Nanobody mutants against an archaeal K Homology domain-containing protein

The target was a K Homology domain-containing protein from Archaea.

Target sequence: MIKTINMQVMRYINLFAKISKIPPKHCFLYNNTIIFVVPENKVSLAIGENGSNIKKISKILERKIKVVMQPNGVEDAEKFIATIIYPTEMKGVEIDGEHLIINAGSQNKAMLIGRNKVRLEEMKKIIKNYFGKELRIV

Starting nanobody, numbered sequentially along the chain: EVKLVESGGGLVQPGGSLRLSCAASGFTIRYNDMGWYRQTPGKQRDLVADITYRGRTNYGDSVKGRFTISRDNTKNTVYLQMNSLKPEDTAVYYCAAKLSGYYGVDYWGQGTQVTVSS

A model of the two together, with the target as the first chain:
């Protein structure tokens, strides 16, 4: 079944586009943060001078938000994931056939999995949607 | 804690050279666009040079051809090589990290003074 955008996601998209003047390509949740995906060449414009647009949007929504670039294939996967998970760190990303492997290191693996595996399941969906890969965290 | 520390400023004669360094801690510069800005009293900070995480550079018109920005991700450091310095280059120089997409917060160093005078 093709998933449809709910009314709350449409509200986020419309507000973001109104304030930043950049319509996002996608919008999703990760770790209680609203992630807006924009074209690479529009990231700075969407953020605004000294982060003015992002600060305004975050204040109105009373939510943490991030702007990330639309990845151009798996070559951008490491930066894409790094931006989404920040301030949690990882050692890197490798592609192994149908798997995308996040090398977390023992310190950060639990943080990336999250309570009741919530962050793991969120990231699995993101990785499948953007890269068509099955996520593993090591 | 994210921290940017500039060094390498000082007094230099016109036509001279300086190399500024910006050491980052608390995050890796590998995934971040970095930049150098400068400010004279009473004015806004002006872009001097920036470098994307992939290494693409951009320069302000007044420094193009004279200044070079570079990055060394293994040392977590960004550099600004300043050649053919002019009195107009006198300013406090700031390193900045654009942690794009994270709360809309830019991080700035404390600045280093560059003075170009006879």
């Amino acid at each position: 079944m093709i998933k449809t955008i709910n009314m709350q996601v449409m509200r986020y998209i419309n507000l973001f586009a109104k304030i930043s003047k950049i319509p996002p390509k996608h919008c999703f949740l990760y770790n209680n943060t609203i992630i807006f995906v924009v074209p690479e060449n529009k990231v700075s414009l969407a953020i605004g001078e000294n982060g003015s647009n992002i600060k305004k949007i975050s204040k109105i929504l009373e939510r943490k938000i991030k702007v990330v670039m639309q990845p151009n294939g798996v070559e951008d996967a490491e930066k894409f994931i790094a931006t989404i998970i920040y301030p949690t760190e990882m050692k890197g990303v490798e592609i192994d056939g149908e798997h995308l492997i996040i090398n977390a290191g023992s310190q950060n693996k639990a943080m990336l999995i999250g309570r009741n595996k919530v962050r793991l399941e969120e990231m699995k969906k993101i990785i499948k949607n953007y890269f068509g890969k099955e996520l593993r965290i090591v | 804690e994210v921290k940017l520390v500039e060094s390498g400023g000082g007094l230099v004669q016109p036509g001279g050279s300086l190399r500024l360094s910006c050491a980052a801690s608390g995050f890796t510069i590998r995934y971040n666009d970095m930049g150098w800005y400068r400010q004279t009293p009473g004015k806004q900070r002006d872009l001097v040079a920036d470098i994307t995480y992939r290494g693409r550079t951009n320069y302000g018109d007044s420094v193009k051809g004279r200044f070079t920005i570079s990055r060394d991700n293994t040392k977590n450091t960004v550099y600004l090589q300043m050649n053919s310095l002019k009195p107009e280059d006198t300013a406090v120089y700031y390193c900045a990290a654009k942690l794009s997409g994270y709360y809309g917060v830019d991080y700035w160093g404390q600045g280093t003074q560059v003075t170009v005078s006879s």

All structures and binding outcomes here were computed predictions, and none was measured.

Mutant 1 changed the nanobody's R to V at position 30 and Y to R at 31 in CDR1, and R to A at 54 in CDR2. The original contacts were unknown because the starting design could not be placed reliably on the target. The mutant ranked worse and was dropped. Its placement was also uncertain, leaving no structural explanation.

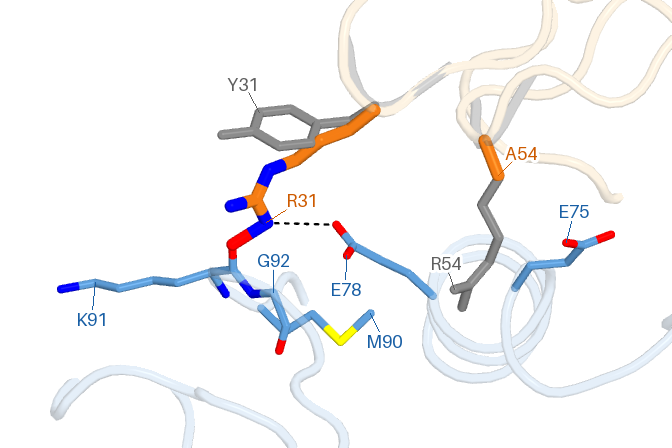
Y to R at 31 and R to A at 54 near target E75, E78 and M90, with the old binder overlaid on the new pose (old side chains gray, new orange, target blue). The close-ups each come from a single predicted structure, whose polar contacts are dashed; a bond that most other predictions lack is treated as absent in the text.

Mutant 2, again from the unplaced starting design, changed Y to W at position 53 in CDR2, and G to A at 101 and V to E at 105 in CDR3. It was a better predicted binder and became the best design so far. W53 hydrogen-bonded to target E40 and lay against M69 and K79. A101 rested on target I47, K66 and V67, while E105 grazed N50 and K55. The broad indole and added methyl may have helped seat the loops, though their effects were not separated.

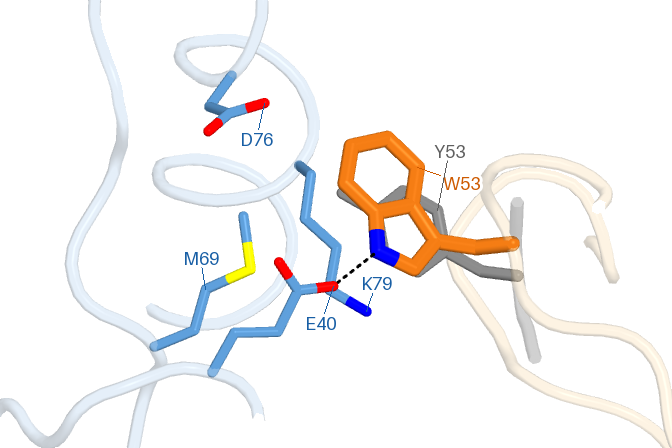
Y to W at 53, with target E40, M69, D76 and K79.

Mutant 3 changed R to H at position 54, where arginine formed salt bridges with target E40 and D76. The calculation strongly disfavored it. No reliable binding mode remained, probably because the shorter, mostly neutral histidine could not pair with both carboxylates.

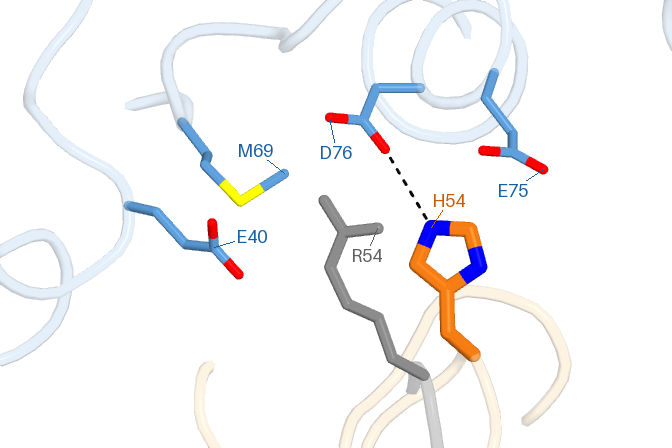
R to H at 54, with target E40 and D76.

Mutant 4 combined R to L at position 54, Y to V at 102 and E to T at 105. R54 had bridged the two target acids, Y102 had leaned on target K66, and E105 had brushed N50 and K55. This was a poorer predicted binder. Its pose was unresolved, with the lost salt bridges one plausible cause.

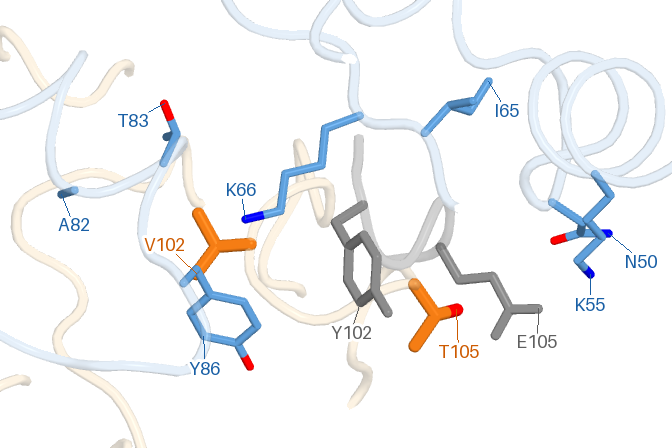
Y to V at 102 and E to T at 105, overlaid on the earlier pose near target N50, K55 and K66.

Mutant 5 changed S to H at position 100 in CDR3, where serine only skimmed target I47 and T83. It was predicted to bind more tightly and was kept. H100 packed against target V43, suggesting that the ring reached helix surface that serine had missed.

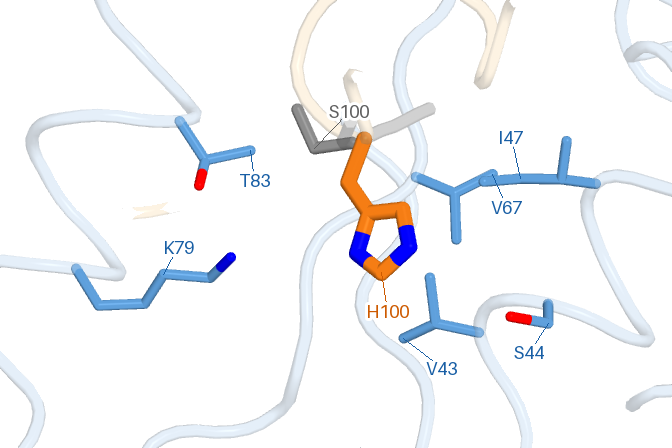
S to H at 100, with target V43, I47 and T83.

Mutant 6 changed Y to L at position 31, L to Y at 99 and Y to F at 102. Y31 had hydrogen-bonded to target E78, covered E78, K79 and A82, and made a backbone hydrogen bond to K79. L99 had grazed target Y86, on which Y102 now rested. The mutant ranked worse. L31 lost the E78 hydrogen bond and A82 contact, Y99 brushed target S44, and F102 stayed on Y86. The losses at 31 seemed the likeliest cause.

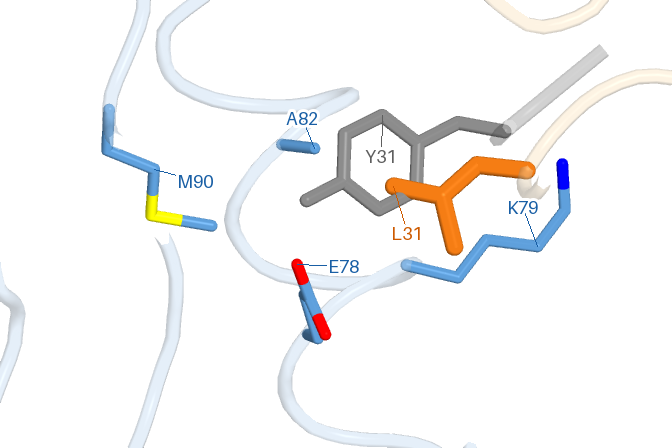
Y to L at 31, with target E78, K79 and A82.

Mutant 7 changed H to Q at position 100 and G to L at 104. H100 had lain on target V43, and G104 had lightly touched I47 and G51. Predicted binding was much weaker. Q100 only skimmed target I47 and V67, and L104 skimmed N50, G51 and K55. Losing the V43 contact or glycine's flexibility could have been responsible.

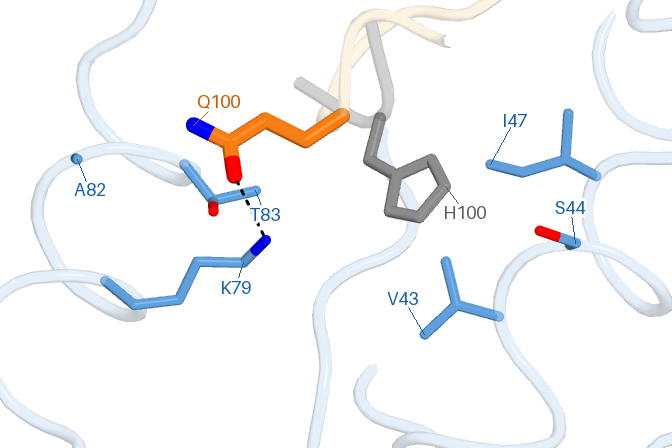
H to Q at 100, with target V43, S44 and I47.

Mutant 8 carried R to H at position 30, R to V at 54 and G to R at 104. R30 had paired with target E78 and R54 with E40 and D76, while G104 grazed I47 and G51. It ranked far worse. No dependable pose emerged, plausibly because both arginines facing these acids were gone.

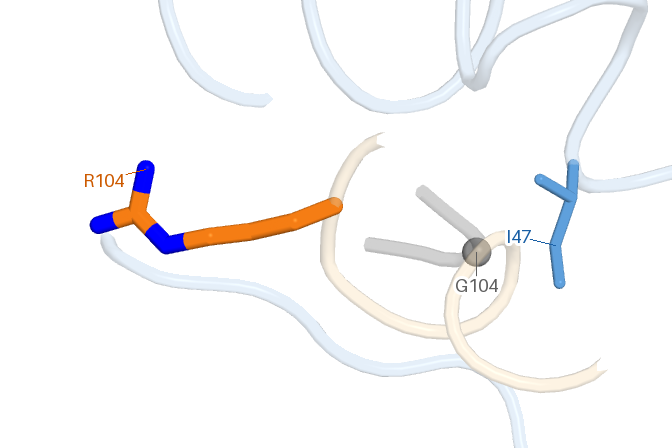
G to R at 104, overlaid on the earlier pose near target I47.

Mutant 9 changed K to H at position 98, a CDR3 residue without lasting target contact. The calculation disfavored it. H98 also made no stable contact, and binder G104 gained a main-chain hydrogen bond with target G51, so the contacts did not explain the result.

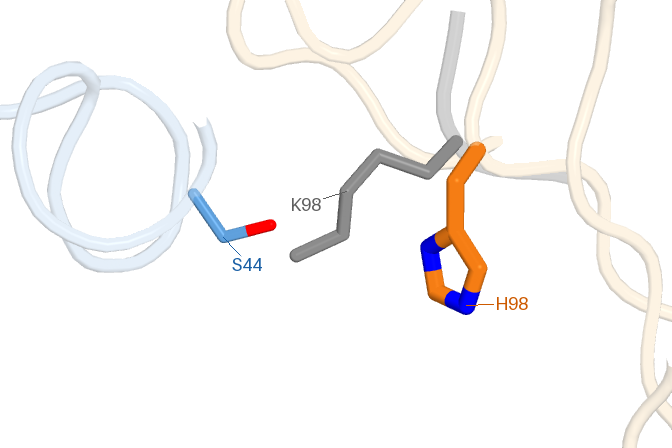
K to H at 98, with target S44.

Mutant 10 changed W to Q at position 53 and Y to N at 103. W53 had engaged target E40, M69 and K79, whereas Y103 only brushed G51, I54 and K64. The result was a much poorer predicted binder. It could not be placed reliably, perhaps because glutamine lacked the indole's broad packing surface.

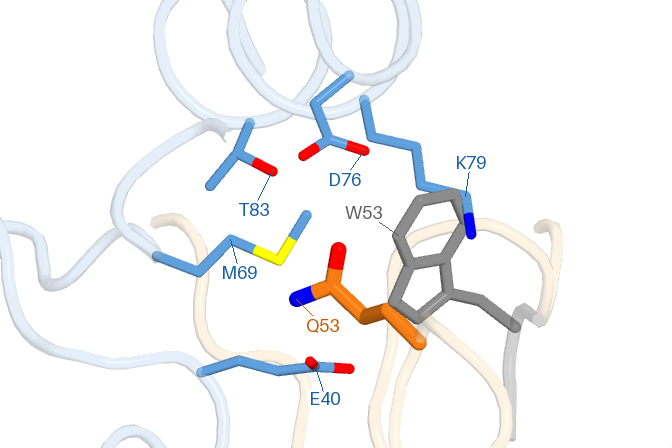
W to Q at 53, with target E40, M69 and K79.

Mutant 11 changed G to Y at position 26 in CDR1 and R to N at 54. G26 had grazed target E89, and R54 had held E40 and D76. It was strongly disfavored by the calculation. The pose became uncertain, consistent with neutral asparagine losing the salt bridges, although added bulk at 26 may have contributed.

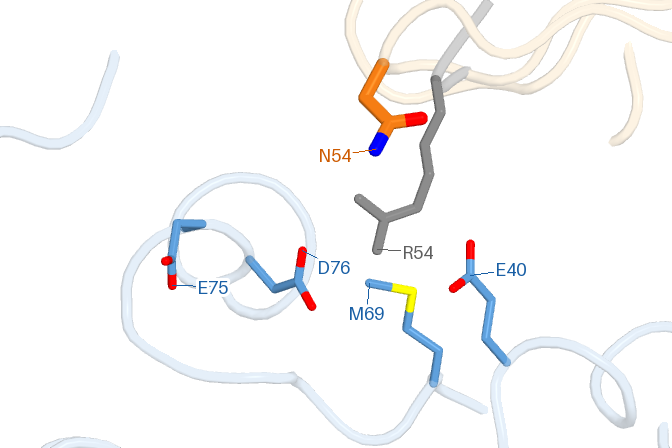
R to N at 54, with target E40 and D76.

Mutant 12 carried a single mutation, R to L at position 54, the partner of target E40 and D76. It was predicted to bind far more weakly. No clear pose survived. As with histidine, this suggested that the acidic pair needed a long, positive side chain.

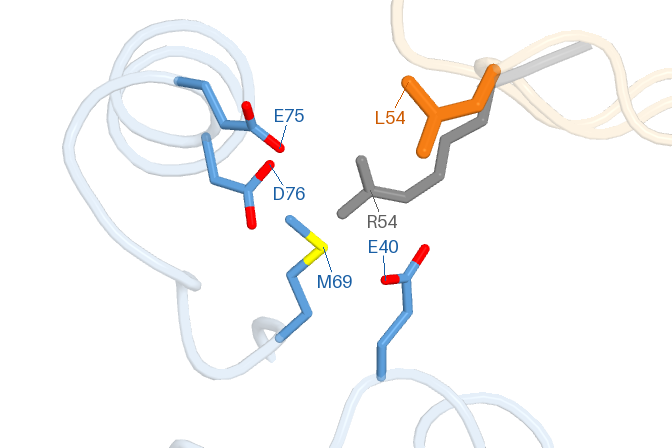
R to L at 54, overlaid on the earlier pose near target E40 and D76.

Mutant 13 changed R to T at position 54, Y to Q at 102 and Y to M at 103. These residues had respectively bridged target E40 and D76, rested on Y86, and skimmed G51, I54 and K64. It ranked far worse than the best design so far. Placement was unreliable, and losing R54 may have been enough to account for that.

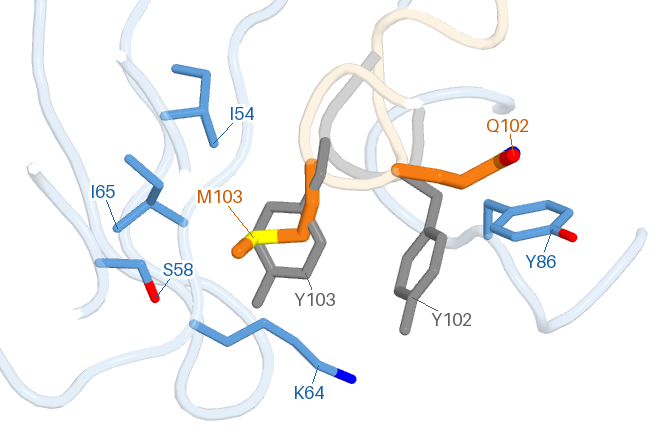
Y to Q at 102 and Y to M at 103, with target I54, K64 and Y86.

Mutant 14 changed R to K at position 30 and Y to G at 103. R30 had formed a salt bridge with target E78, while Y103 made only its glancing contacts. The calculation favored the pair, and both were carried forward. K30 preserved the bridge, and G103 still grazed target G51 and I54. Either positive side chain seemed adequate at 30, and glycine may have eased the CDR3 turn.

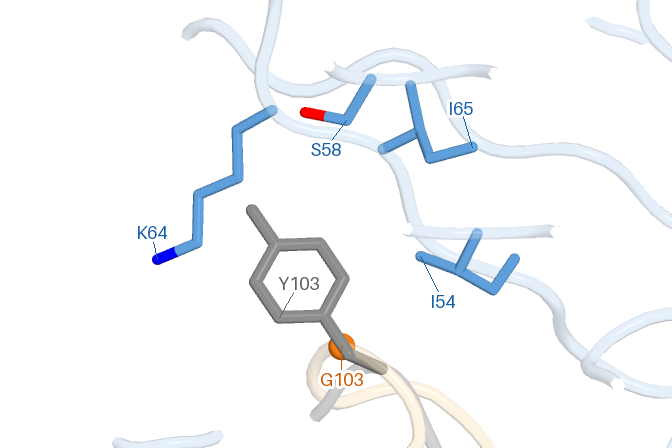
Y to G at 103, with target I54, S58 and K64.

Mutant 15 changed T to N at position 52 in CDR2 and Y to L at 102. T52 had no persistent target contact, and Y102 lay against target Y86. This better predicted binder became the best design so far. N52 likewise found no steady partner, while L102 packed against target T83 as well as Y86. Branched leucine possibly fitted there better, though an indirect effect of N52 was not excluded.

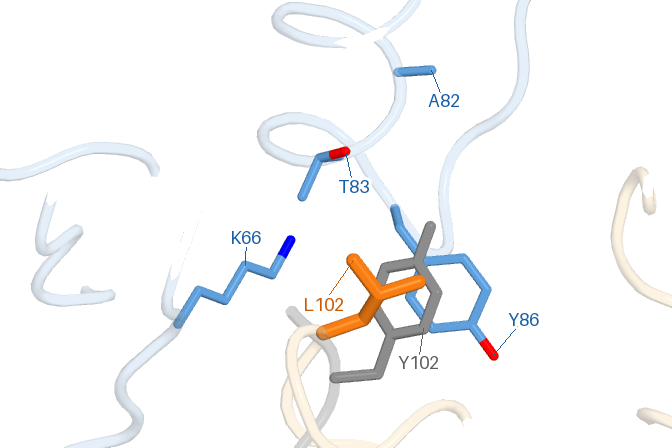
Y to L at 102, with target T83 and Y86.

Mutant 16 changed T to R at position 28, H to D at 100 and D to T at 106. T28 had grazed target E89, H100 by now lay on N50 and G51, and D106 brushed N50. Tighter binding was predicted, and all three mutations were kept. The pose shifted, with R28 against target E89, D100 against V43 and I47, and T106 without lasting contact.

Elsewhere, binder E105 gained a salt bridge with target K55, G26 gained a backbone hydrogen bond to target Y86, and A101 settled on Y86. A101 gave up its packing on target I47 and its main-chain bond with V67, and L102 left target T83. The benefit may have come from this overall reseating.

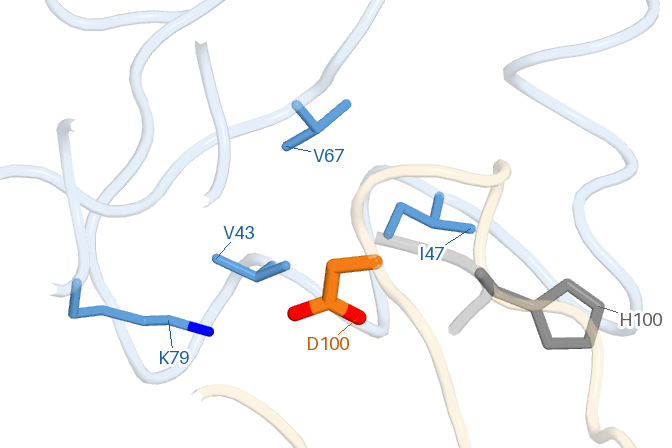
H to D at 100 near target V43 and I47, with the old binder overlaid on the new pose.

Mutant 17 changed Y to K at position 31, W to G at 53 and E to S at 105. Y31 had engaged target E78, K79 and A82, W53 had engaged E40, M69 and K79, and E105 had paired with K55. It was a far poorer predicted binder. No trustworthy pose remained, probably reflecting the combined loss of two aromatic side chains and a salt bridge.

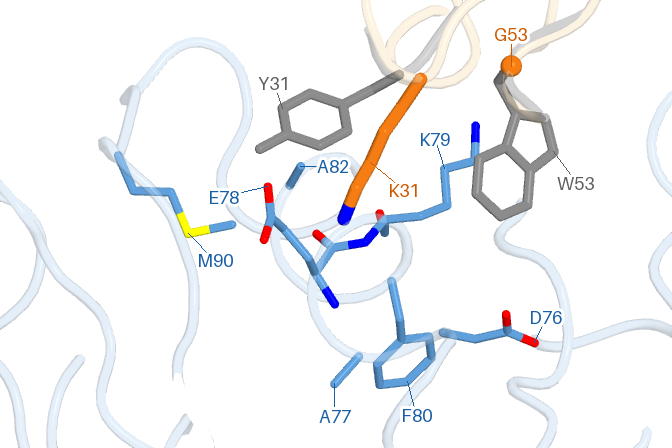
Y to K at 31 and W to G at 53, overlaid on the earlier pose near target E78, K79 and A82.

Mutant 18 changed R to S at position 28, W to F at 53 and E to I at 105. R28 had rested on target E89, W53 had hydrogen-bonded to E40 while covering M69 and K79, and E105 had bridged to K55. It ranked worse. F53 packed against target E40, M69 and K79 but lacked the hydrogen bond, while S28 and I105 made no steady contacts. Any of these losses could have mattered.

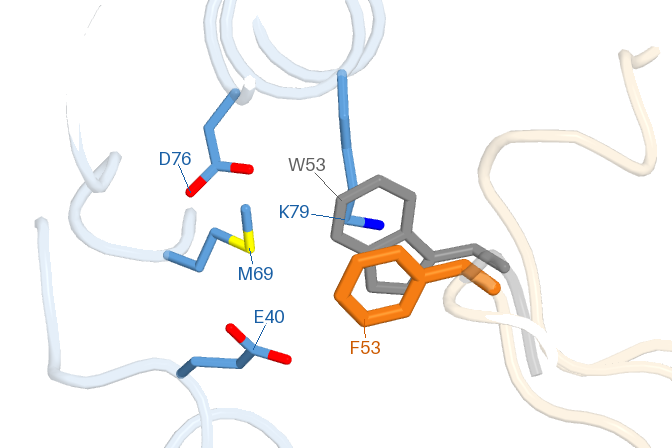
W to F at 53, with target E40, M69 and K79.

Mutant 16 was the best overall, ranking far better than the start and having a confidently predicted interface. It had accumulated R28, K30, N52, W53, D100, A101, L102, G103, E105 and T106.

Final sequence: EVKLVESGGGLVQPGGSLRLSCAASGFRIKYNDMGWYRQTPGKQRDLVADINWRGRTNYGDSVKGRFTISRDNTKNTVYLQMNSLKPEDTAVYYCAAKLDALGGETYWGQGTQVTVSS

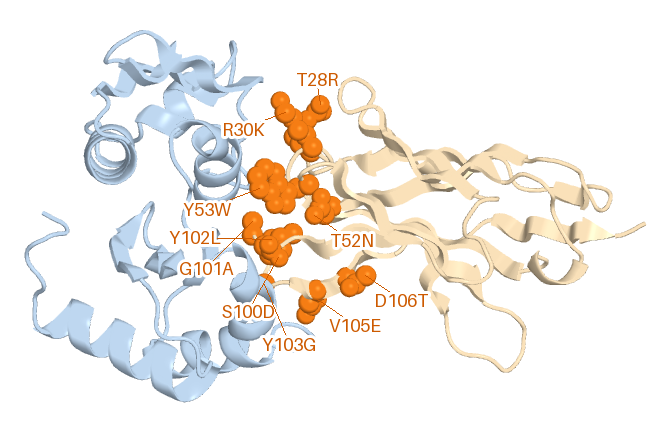
The final complex, with the target pale blue, the binder pale orange and side chains differing from the start as orange spheres.

The predictions favored a binder that met the target's acids with positive charge. Arginine at 54, facing target E40 and D76, had the clearest support, and lysine or arginine at 30 paired with target E78. They also favored aromatic side chains able to hydrogen-bond, Y31 and W53, both packed against target K79. In CDR3, the preferred arrangement had residue 100 reaching target V43, nonpolar A101 and L102 on target Y86, and an acid at 105 opposite target K55. CDR1 added R28 against target E89 and a backbone bond from G26 to Y86. Most of these preferences were inferred from combined mutations. The calculation disfavored every replacement of R54, histidine at 98, and all combinations that removed Y31 or W53 or put bulk at G26 or G104.